A patch made mostly of loops poses an awkward chemical problem: a binder has to satisfy exposed backbone, polar side chains and charges of both signs while also covering the few greasy surfaces on offer. The patch here belonged to the serine protease spb1 from Bdellovibrio bacteriovorus, and the binder was a 78-residue miniprotein. All structures and effects on binding came from a computer model and its rating of the interface, not from experiments.

Target sequence: MFKNFMLAAALMLASVTAAAEQSADCPLSFPGSELCATVEFAQAPNQNADSPFVLKVYDQTSTASVPALVDPAQLKVDLWMNMGHHGHGTSPVKIEKQEVGTFLISEAYFVMPGKWLIRVWINGEKSEMTVVVKP

Starting binder: DDTLSGYLYEFEAEIDGKEKIVSVIVRIRPGKTKWEAYIYVYDPGKDEPVLKFEAEADKKPTEEEAKKLFLEAFKKSQ

In silico complex, binder last:
């Protein structure tokens, strides 16, 4: 018995801007160093345990079809939560280089639910992205 | 839940005649008996601490004990 799922190709009108390209392809942008970083969680971050993630750093000037991973200078990473008029950090993360341009960020304790920022500095240039931690 | 990996205490403090916000984040690693304390001091409304300290505790600190950890760390830093 065949089940044929015919997904018709829909013409999608996407509103794409220069900022949307940075948001879609480059969640952590470092224009001064011409670098981009991405974050990938193996499991959804949670408030009860270490929520490690992989940080990858790419050269934005590369035209190669394969991503050009590069080692950033002076990498710093922390986690920040805004709470209206104030915010707070958490315990320091651990940064472990896996290979060129690939870093395991562990001991990442999101100690409460809500919207957190992953904050990254490369050569003193800061970029941030939001992560939602469910209750 | 006393199995949580961390807790936050936040309080105001006066340093050199100026109000500061102090955050004390405490955690205990799996299989350990010592609590780790991470103490951050902020100017109000700022997201970069002006002072950072680390401390240990034998048991989960109460809010009063977290204030004491801050005071002891700050005193040592002078």
């Amino acid at each position: 018995m065949f089940k044929n799922f015919m997904l018709a190709a829909a013409l999608m009108l996407a509103s794409v801007t220069a900022a949307a390209e940075q948001s879609a392809d480059c969640p952590l942008s470092f224009p001064g160093s011409e670098l981009c970083a991405t974050v990938e969680f193996a499991q959804a971050p949670n408030q009860n345990a270490d929520s490690p993630f992989v940080l990858k750093v790419y050269d934005q000037t590369s035209t190669a079809s394969v991503p050009a991973l590069v080692d950033p200078a002076q990498l710093k990473v922390d986690l920040w939560m805004n709470m209206g008029h104030h915010g707070h950090g958490t315990s320091p993360v651990k940064i472990e280089k896996q290979e060129v341009g690939t870093f395991l960020i562990s001991e990442a304790y999101f100690v409460m639910p809500g919207k957190w920022l992953i904050r990254v500095w490369i050569n003193g240039e800061k970029s941030e992205m939001t992560v939602v931690v469910k209750p | 839940d006393d199995t949580l990996s961390g807790y936050l205490y936040e309080f105001e403090a006066e340093i050199d005649g100026k109000e500061k916000i102090v955050s004390v984040i405490v955690r205990i690693r799996p299989g350990k008996t010592k609590w780790e304390a991470y103490i951050y001091v902020y100017d109000p409304g700022k997201d970069e601490p002006v002072l950072k300290f680390e401390a240990e505790a034998d048991k989960k600190p109460t809010e009063e004990e977290a204030k004491k950890l801050f005071l002891e760390a700050f005193k040592k830093s002078q």

Each design was built on the baseline, meaning the best binder up to that point, and compared with it. Substitutions always refer to the binder.

The first design was S5P, at a loop serine that rested against the target's Asn48 and Tyr109. It came out behind in the prediction. Proline touched the same residues, so the contacts did not explain the drop, and the serine stayed.

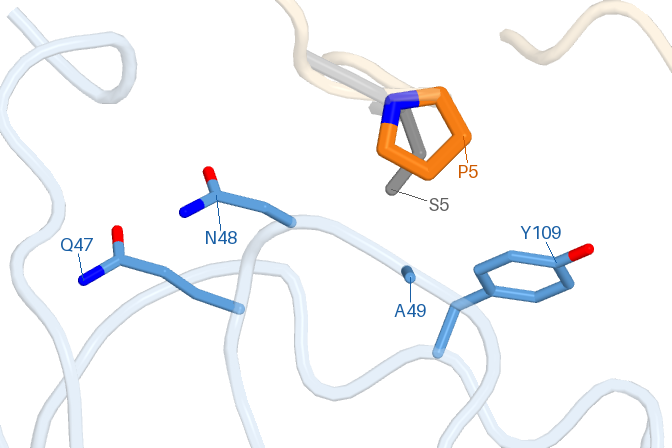
S5P beside the target's Gln47, Asn48, Ala49 and Tyr109, with the old side chain gray, the new one orange and target residues blue. These views use one predicted model apiece and draw its polar contacts as dashes; a bond that most other predictions lack is treated as absent in the text.

D47K reversed a charge in another binder loop. Asp47 lay against the target's Trp80, formed salt bridges with Arg119 and Lys126, and hydrogen-bonded to Arg119 through its backbone. The design was far inferior by the score, and the model could no longer place the binder reliably. A lysine facing these positive side chains would be expected to turn attraction into repulsion.

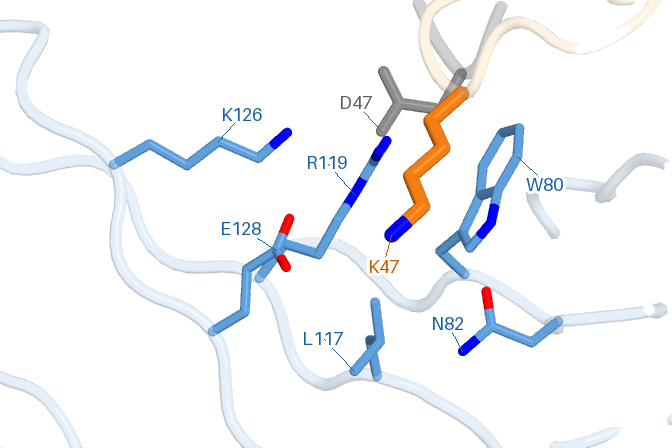
D47K with the target's Trp80, Arg119, Lys126 and Glu128.

D47W put a large aromatic ring in place of the same aspartate, next to the target's Trp80 and its basic neighbors. This fell far behind, with no dependable binding arrangement. Any stacking between the tryptophans apparently could not make up for the lost charge pairing.

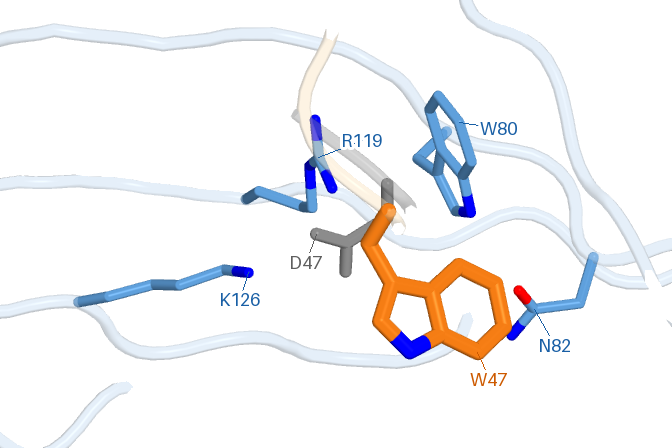
D47W laid onto the earlier design's pose, near the target's Trp80, Arg119 and Lys126.

E10R changed a glutamate on the binder's first strand that packed against the target's His86 and hydrogen-bonded to it. By the score, the design was inferior. Arginine only grazed Met83 and His86 and the hydrogen bond was gone, suggesting that the histidine was better served by an acceptor than by a long, positive donor.

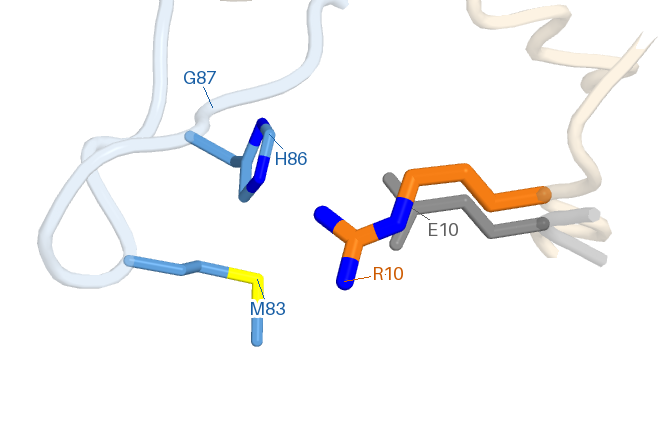
E10R with the target's Met83, His86 and Gly87.

R27D + D47L altered both ends of the charge pattern. Arg27, on the second strand, leaned on the target's Ser91 and Tyr109 and paired with Glu107, while Asp47 paired with Arg119 and Lys126. The prediction put this design far behind and offered no convincing complex. Acid facing acid and leucine facing the basic pair were both plausible causes, and they could not be separated.

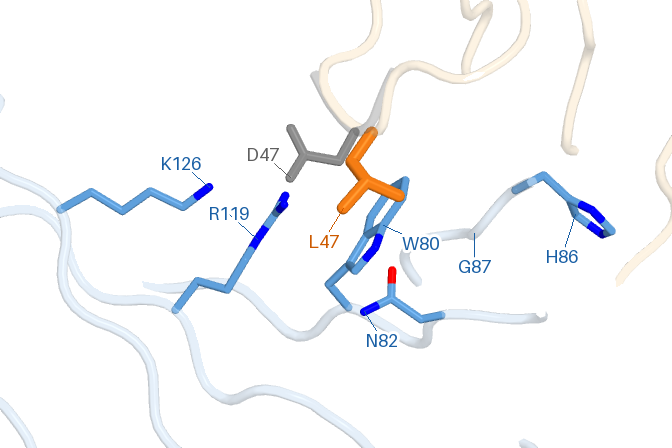
D47L laid onto the earlier design's pose, with the target's Trp80, Arg119 and Lys126.

S5N + D47F replaced the serine beside the target's Asn48 and Tyr109 along with the aspartate beside Trp80, Arg119 and Lys126. It too was far inferior by the score, and its placement was uncertain. Given the earlier results, the missing carboxylate was the likelier cause, though this design could not clear Asn5.

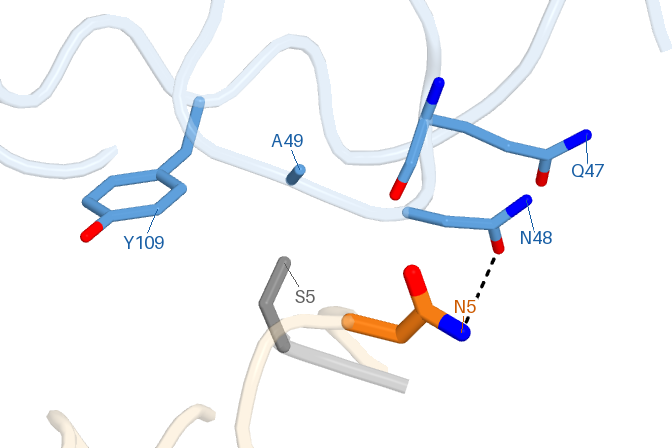
S5N with the target's Gln47, Asn48, Ala49 and Tyr109.

G6N + L8R made the first strand more polar. Gly6 had only brushed the target's Val111, and Leu8 had packed against His88. The design came out about level, so neither substitution was kept. Asn6 packed on Val111, and Arg8 added a hydrogen bond to His88 while still lying against it. The binder also shifted, bringing its Ile25 onto the target's Ser91 but taking Ser5 and Arg27 out of their packing with Tyr109. The gains and losses may simply have canceled.

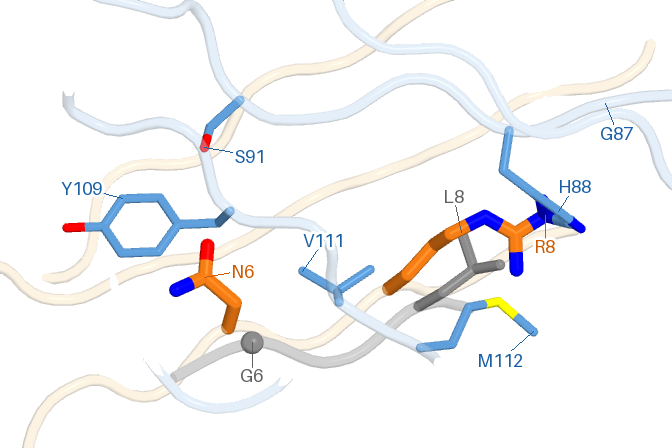
G6N + L8R with the target's His88, Tyr109, Val111 and Met112.

Y42F removed just the hydroxyl from a third-strand tyrosine that packed against the target's Trp80. The predicted result was far inferior, with no trustworthy pose. Phenylalanine should have been capable of similar ring packing, so the known contact did not account for a loss this large.

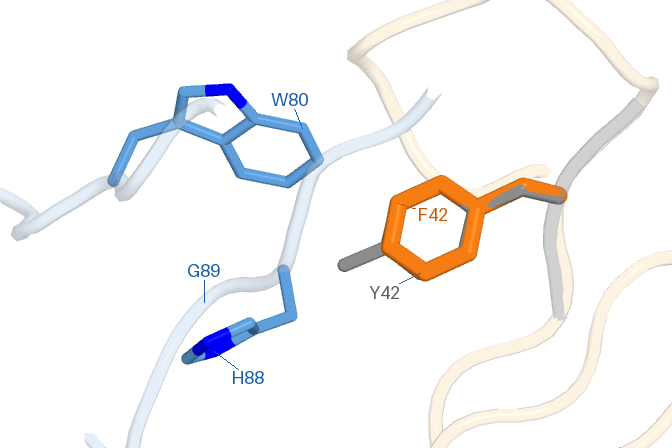
Y42F laid onto the earlier design's pose, beside the target's Trp80, His88 and Gly89.

Y40H + E48L changed a tyrosine that hydrogen-bonded to the backbone of the target's Thr90 and a loop glutamate that formed a salt bridge with Lys76. This pair landed far behind, and the model settled on no clear complex. Histidine may have been too short to reach the backbone, and leucine could not pair with lysine, but either loss might have dominated.

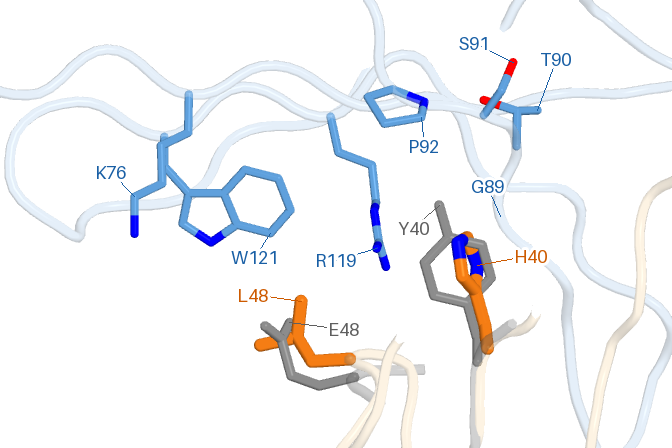
Y40H + E48L with the target's Lys76, Thr90, Ser91 and Pro92.

L8F + Y40F enlarged the leucine lying on the target's His88 and removed the hydroxyl that reached the Thr90 backbone. Again the design was far inferior by the score and could not be positioned with confidence. Loss of Tyr40 was common to this design and the previous one, which pointed to its hydrogen bond, although crowding by Phe8 remained possible.

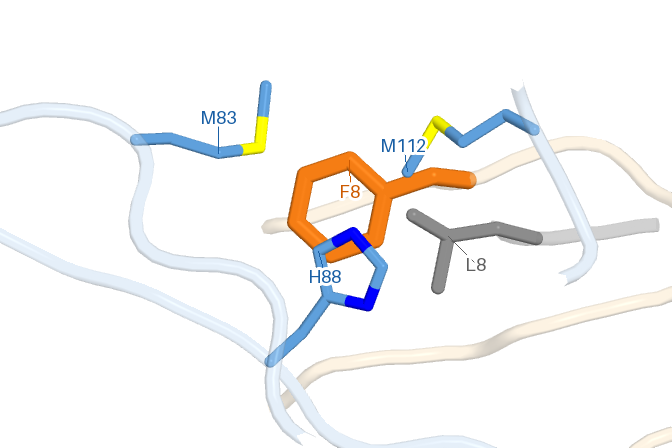
L8F with the target's Met83, His88 and Met112.

R27Q put a neutral amide in place of the arginine that contacted the target's Ser91, Tyr109 and Glu107. It came out behind, without a reliable pose. Glutamine can still hydrogen-bond, so the arginine's charge, its reach or both probably mattered.

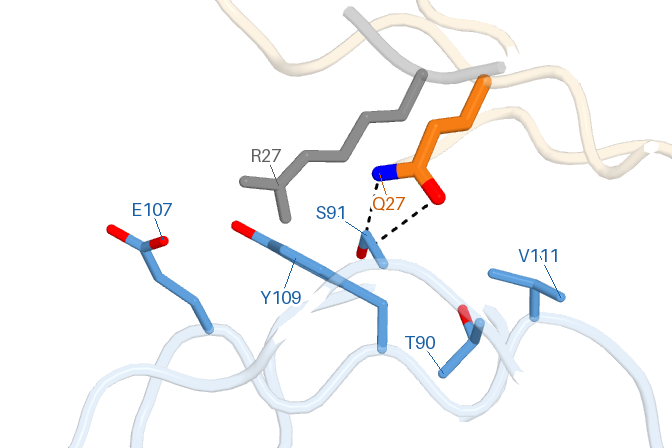
R27Q with the target's Ser91, Glu107 and Tyr109.

D47N kept the shape of the aspartate that bridged to the target's Arg119 and Lys126 but removed its charge. Even this change was far inferior by the score and left the binder's position in doubt. A polar group of matching size did not seem to be enough.

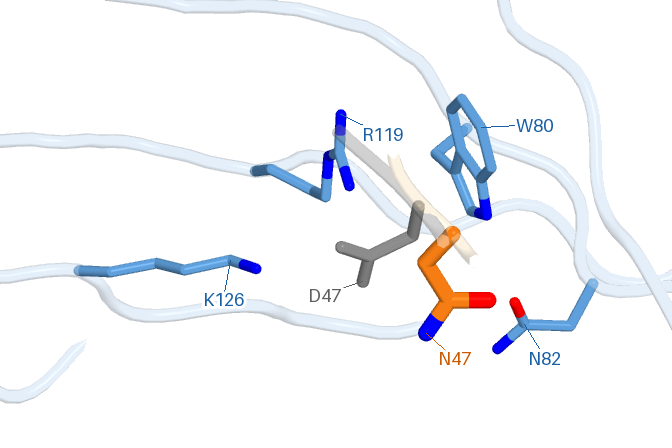
D47N with the target's Trp80, Asn82, Arg119 and Lys126.

D47E did the converse, keeping the charge that faced the target's Arg119 and Lys126 while lengthening the side chain by one carbon. The design fell far behind, again with no credible arrangement. Together with D47N, this suggested that the site needed a carboxylate held at aspartate's particular distance from the backbone.

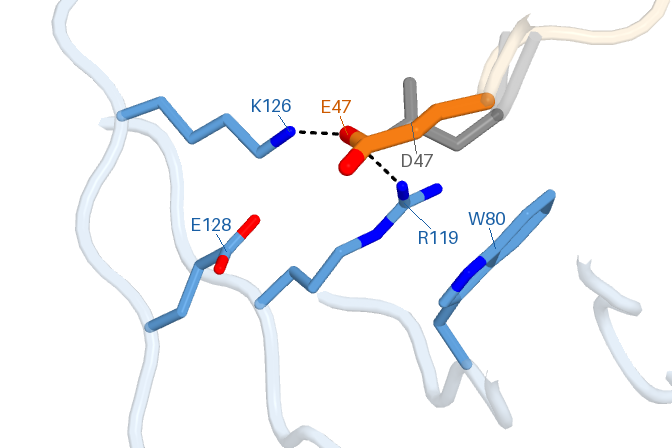
D47E with the target's Trp80, Arg119, Lys126 and Glu128.

R29N replaced a loop arginine that, like Arg27, formed a salt bridge with the target's Glu107. The design was superior by the score and became the baseline. Asn29 made only glancing contact with Tyr109, so no new interaction explained the gain. Perhaps a second long, positive side chain had been crowding this corner, and its salt bridge was worth little.

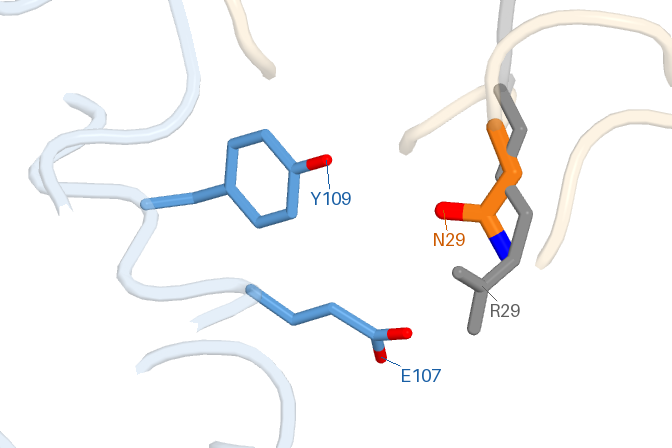
R29N with the target's Glu107 and Tyr109.

D47F was then tried alone on the new baseline. Asp47 still contacted the target's Trp80, Arg119 and Lys126, and it now also sat near the like-charged Glu128. The prediction placed the design far behind, with no secure pose. Any relief from that repulsion was apparently outweighed by losing the salt bridges, and Phe47 evidently needed no help from Asn5 to cause a large drop.

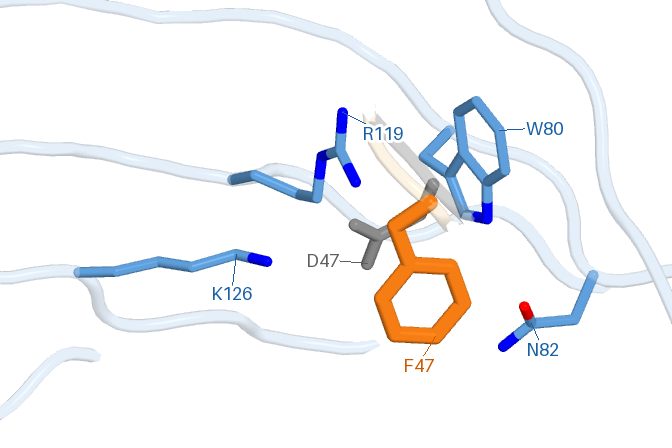
D47F laid onto the earlier design's pose, near the target's Trp80, Arg119 and Lys126.

G6A + R27D added a methyl group at the glycine that skimmed the target's Val111 and reversed the charge of Arg27, which in this baseline hydrogen-bonded to Ser91 and Tyr109 and packed on the latter. It was far inferior by the score, and no well-defined complex emerged. Asp27 was the natural suspect, since glutamine there had already fared poorly, but the alanine's share could not be read from this pair.

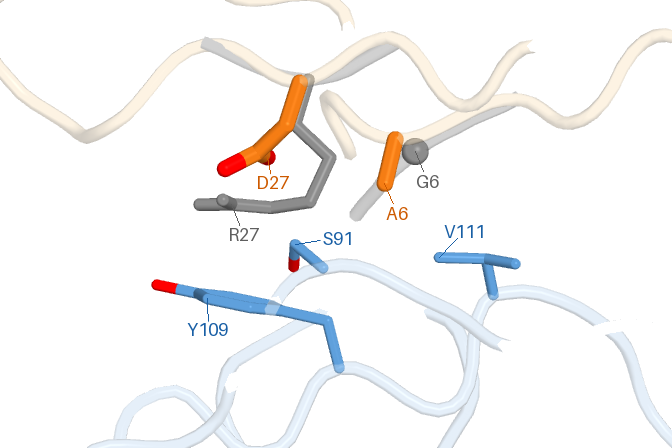
G6A + R27D laid onto the earlier design's pose, with the target's Ser91, Tyr109 and Val111.

L4R changed a loop leucine near the binder's N-terminus that by now rested on the target's Gln47. This came out ahead and was carried forward with R29N. Arg4 packed along Gln47 and Asn48 and hydrogen-bonded to the backbones of Gln47 and Val111. The binder's Ser5 moved its hydrogen bonds from Gln47 to Asn48, giving up its packing on the latter, and Leu8 gained contact with Val111. Arginine probably suited this spot because its long stem could pack as leucine had while its tip reached exposed backbone carbonyls.

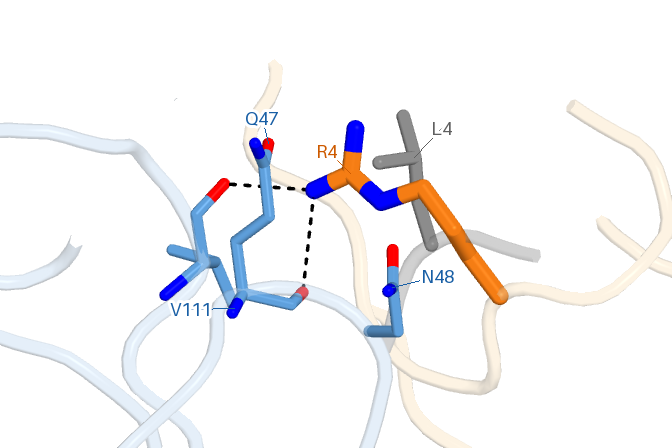
L4R with the target's Gln47, Asn48 and Val111.

S5P + N29L placed nonpolar side chains in two loops. In this baseline, Ser5 hydrogen-bonded to the backbone of the target's Asn48, while Asn29 lay against Glu107 and hydrogen-bonded to Tyr109. By the score the pair was superior, and both were kept. Pro5 packed against Asn48, Ala49 and Tyr109, and Leu29 against Glu107 and Tyr109. Covering the tyrosine may have outweighed the lost hydrogen bonds, which included that from Arg4 to the Gln47 backbone, and the lost packing of Leu8 on Val111 and Arg27 on Glu107. Proline alone had been inferior in the starting binder, so either its new surroundings suited it better or leucine made up for it.

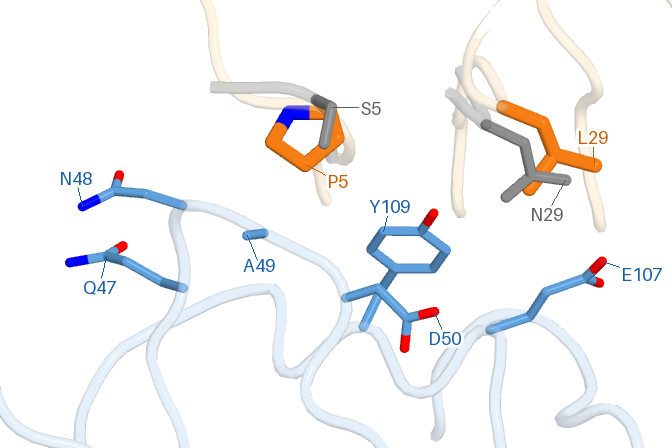
S5P + N29L with the target's Asn48, Ala49, Glu107 and Tyr109.

G6A was next made by itself, at the glycine that still had only slight contact with the target's Val111. It came out ahead in the prediction and was retained. Ala6 packed on Tyr109, and the binder's Leu8 regained its contact with Val111. The methyl group likely filled a small gap and may also have steadied the strand. This strengthened the case against Asp27 in the earlier pair, although the baseline had changed since.

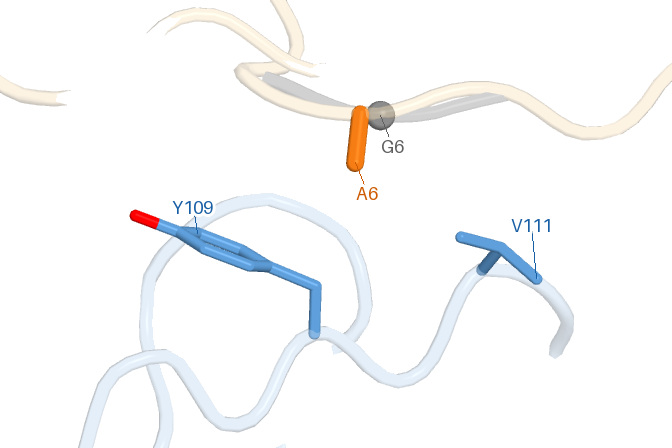
G6A with the target's Tyr109 and Val111.

The best design overall therefore carried L4R + S5P + G6A + R29L. It was far superior to the starting binder by the score, and its interface was predicted with confidence.

Final binder: DDTRPAYLYEFEAEIDGKEKIVSVIVRILPGKTKWEAYIYVYDPGKDEPVLKFEAEADKKPTEEEAKKLFLEAFKKSQ

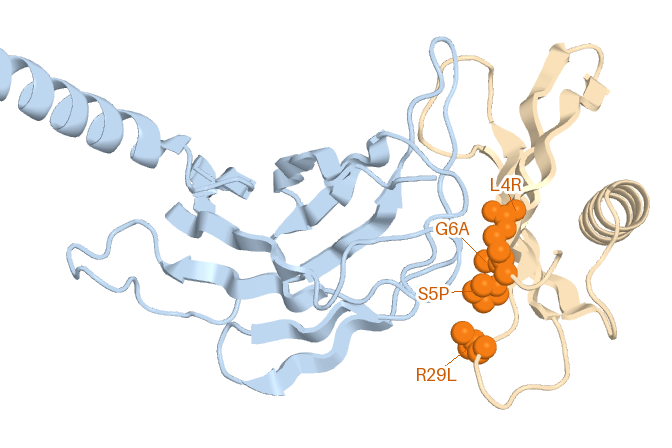
The whole final complex, with the target pale blue, the binder pale orange and the side chains that differ from the start as orange spheres.

For this target, the predictions favored a set of precise anchors. The most thoroughly tested was the binder's Asp47, facing the target's Arg119 and Lys126 beside Trp80, where neutral, aromatic, positive and even longer acidic replacements all fell far behind. They also favored Tyr42 against the target's Trp80, Arg27 reaching Ser91, Tyr109 and Glu107, and Glu10 hydrogen-bonding to His86. Tyr40 at the Thr90 backbone looked important too, though it was never changed alone.

The room for predicted improvement lay around the target's Tyr109 and the loop holding Gln47 and Asn48. There the model preferred an arginine at binder position 4 to reach the target's backbone, an alanine at 6, and nonpolar packing from Pro5 and Leu29, which were supported only as a pair. The changes to avoid were removing or lengthening the acid at 47, dropping the hydroxyl at 42, neutralizing or reversing the charge at 27, and putting arginine at 10. Nor did the predictions favor keeping every salt bridge, since the design came out ahead when Arg29 gave up its pairing with the target's Glu107.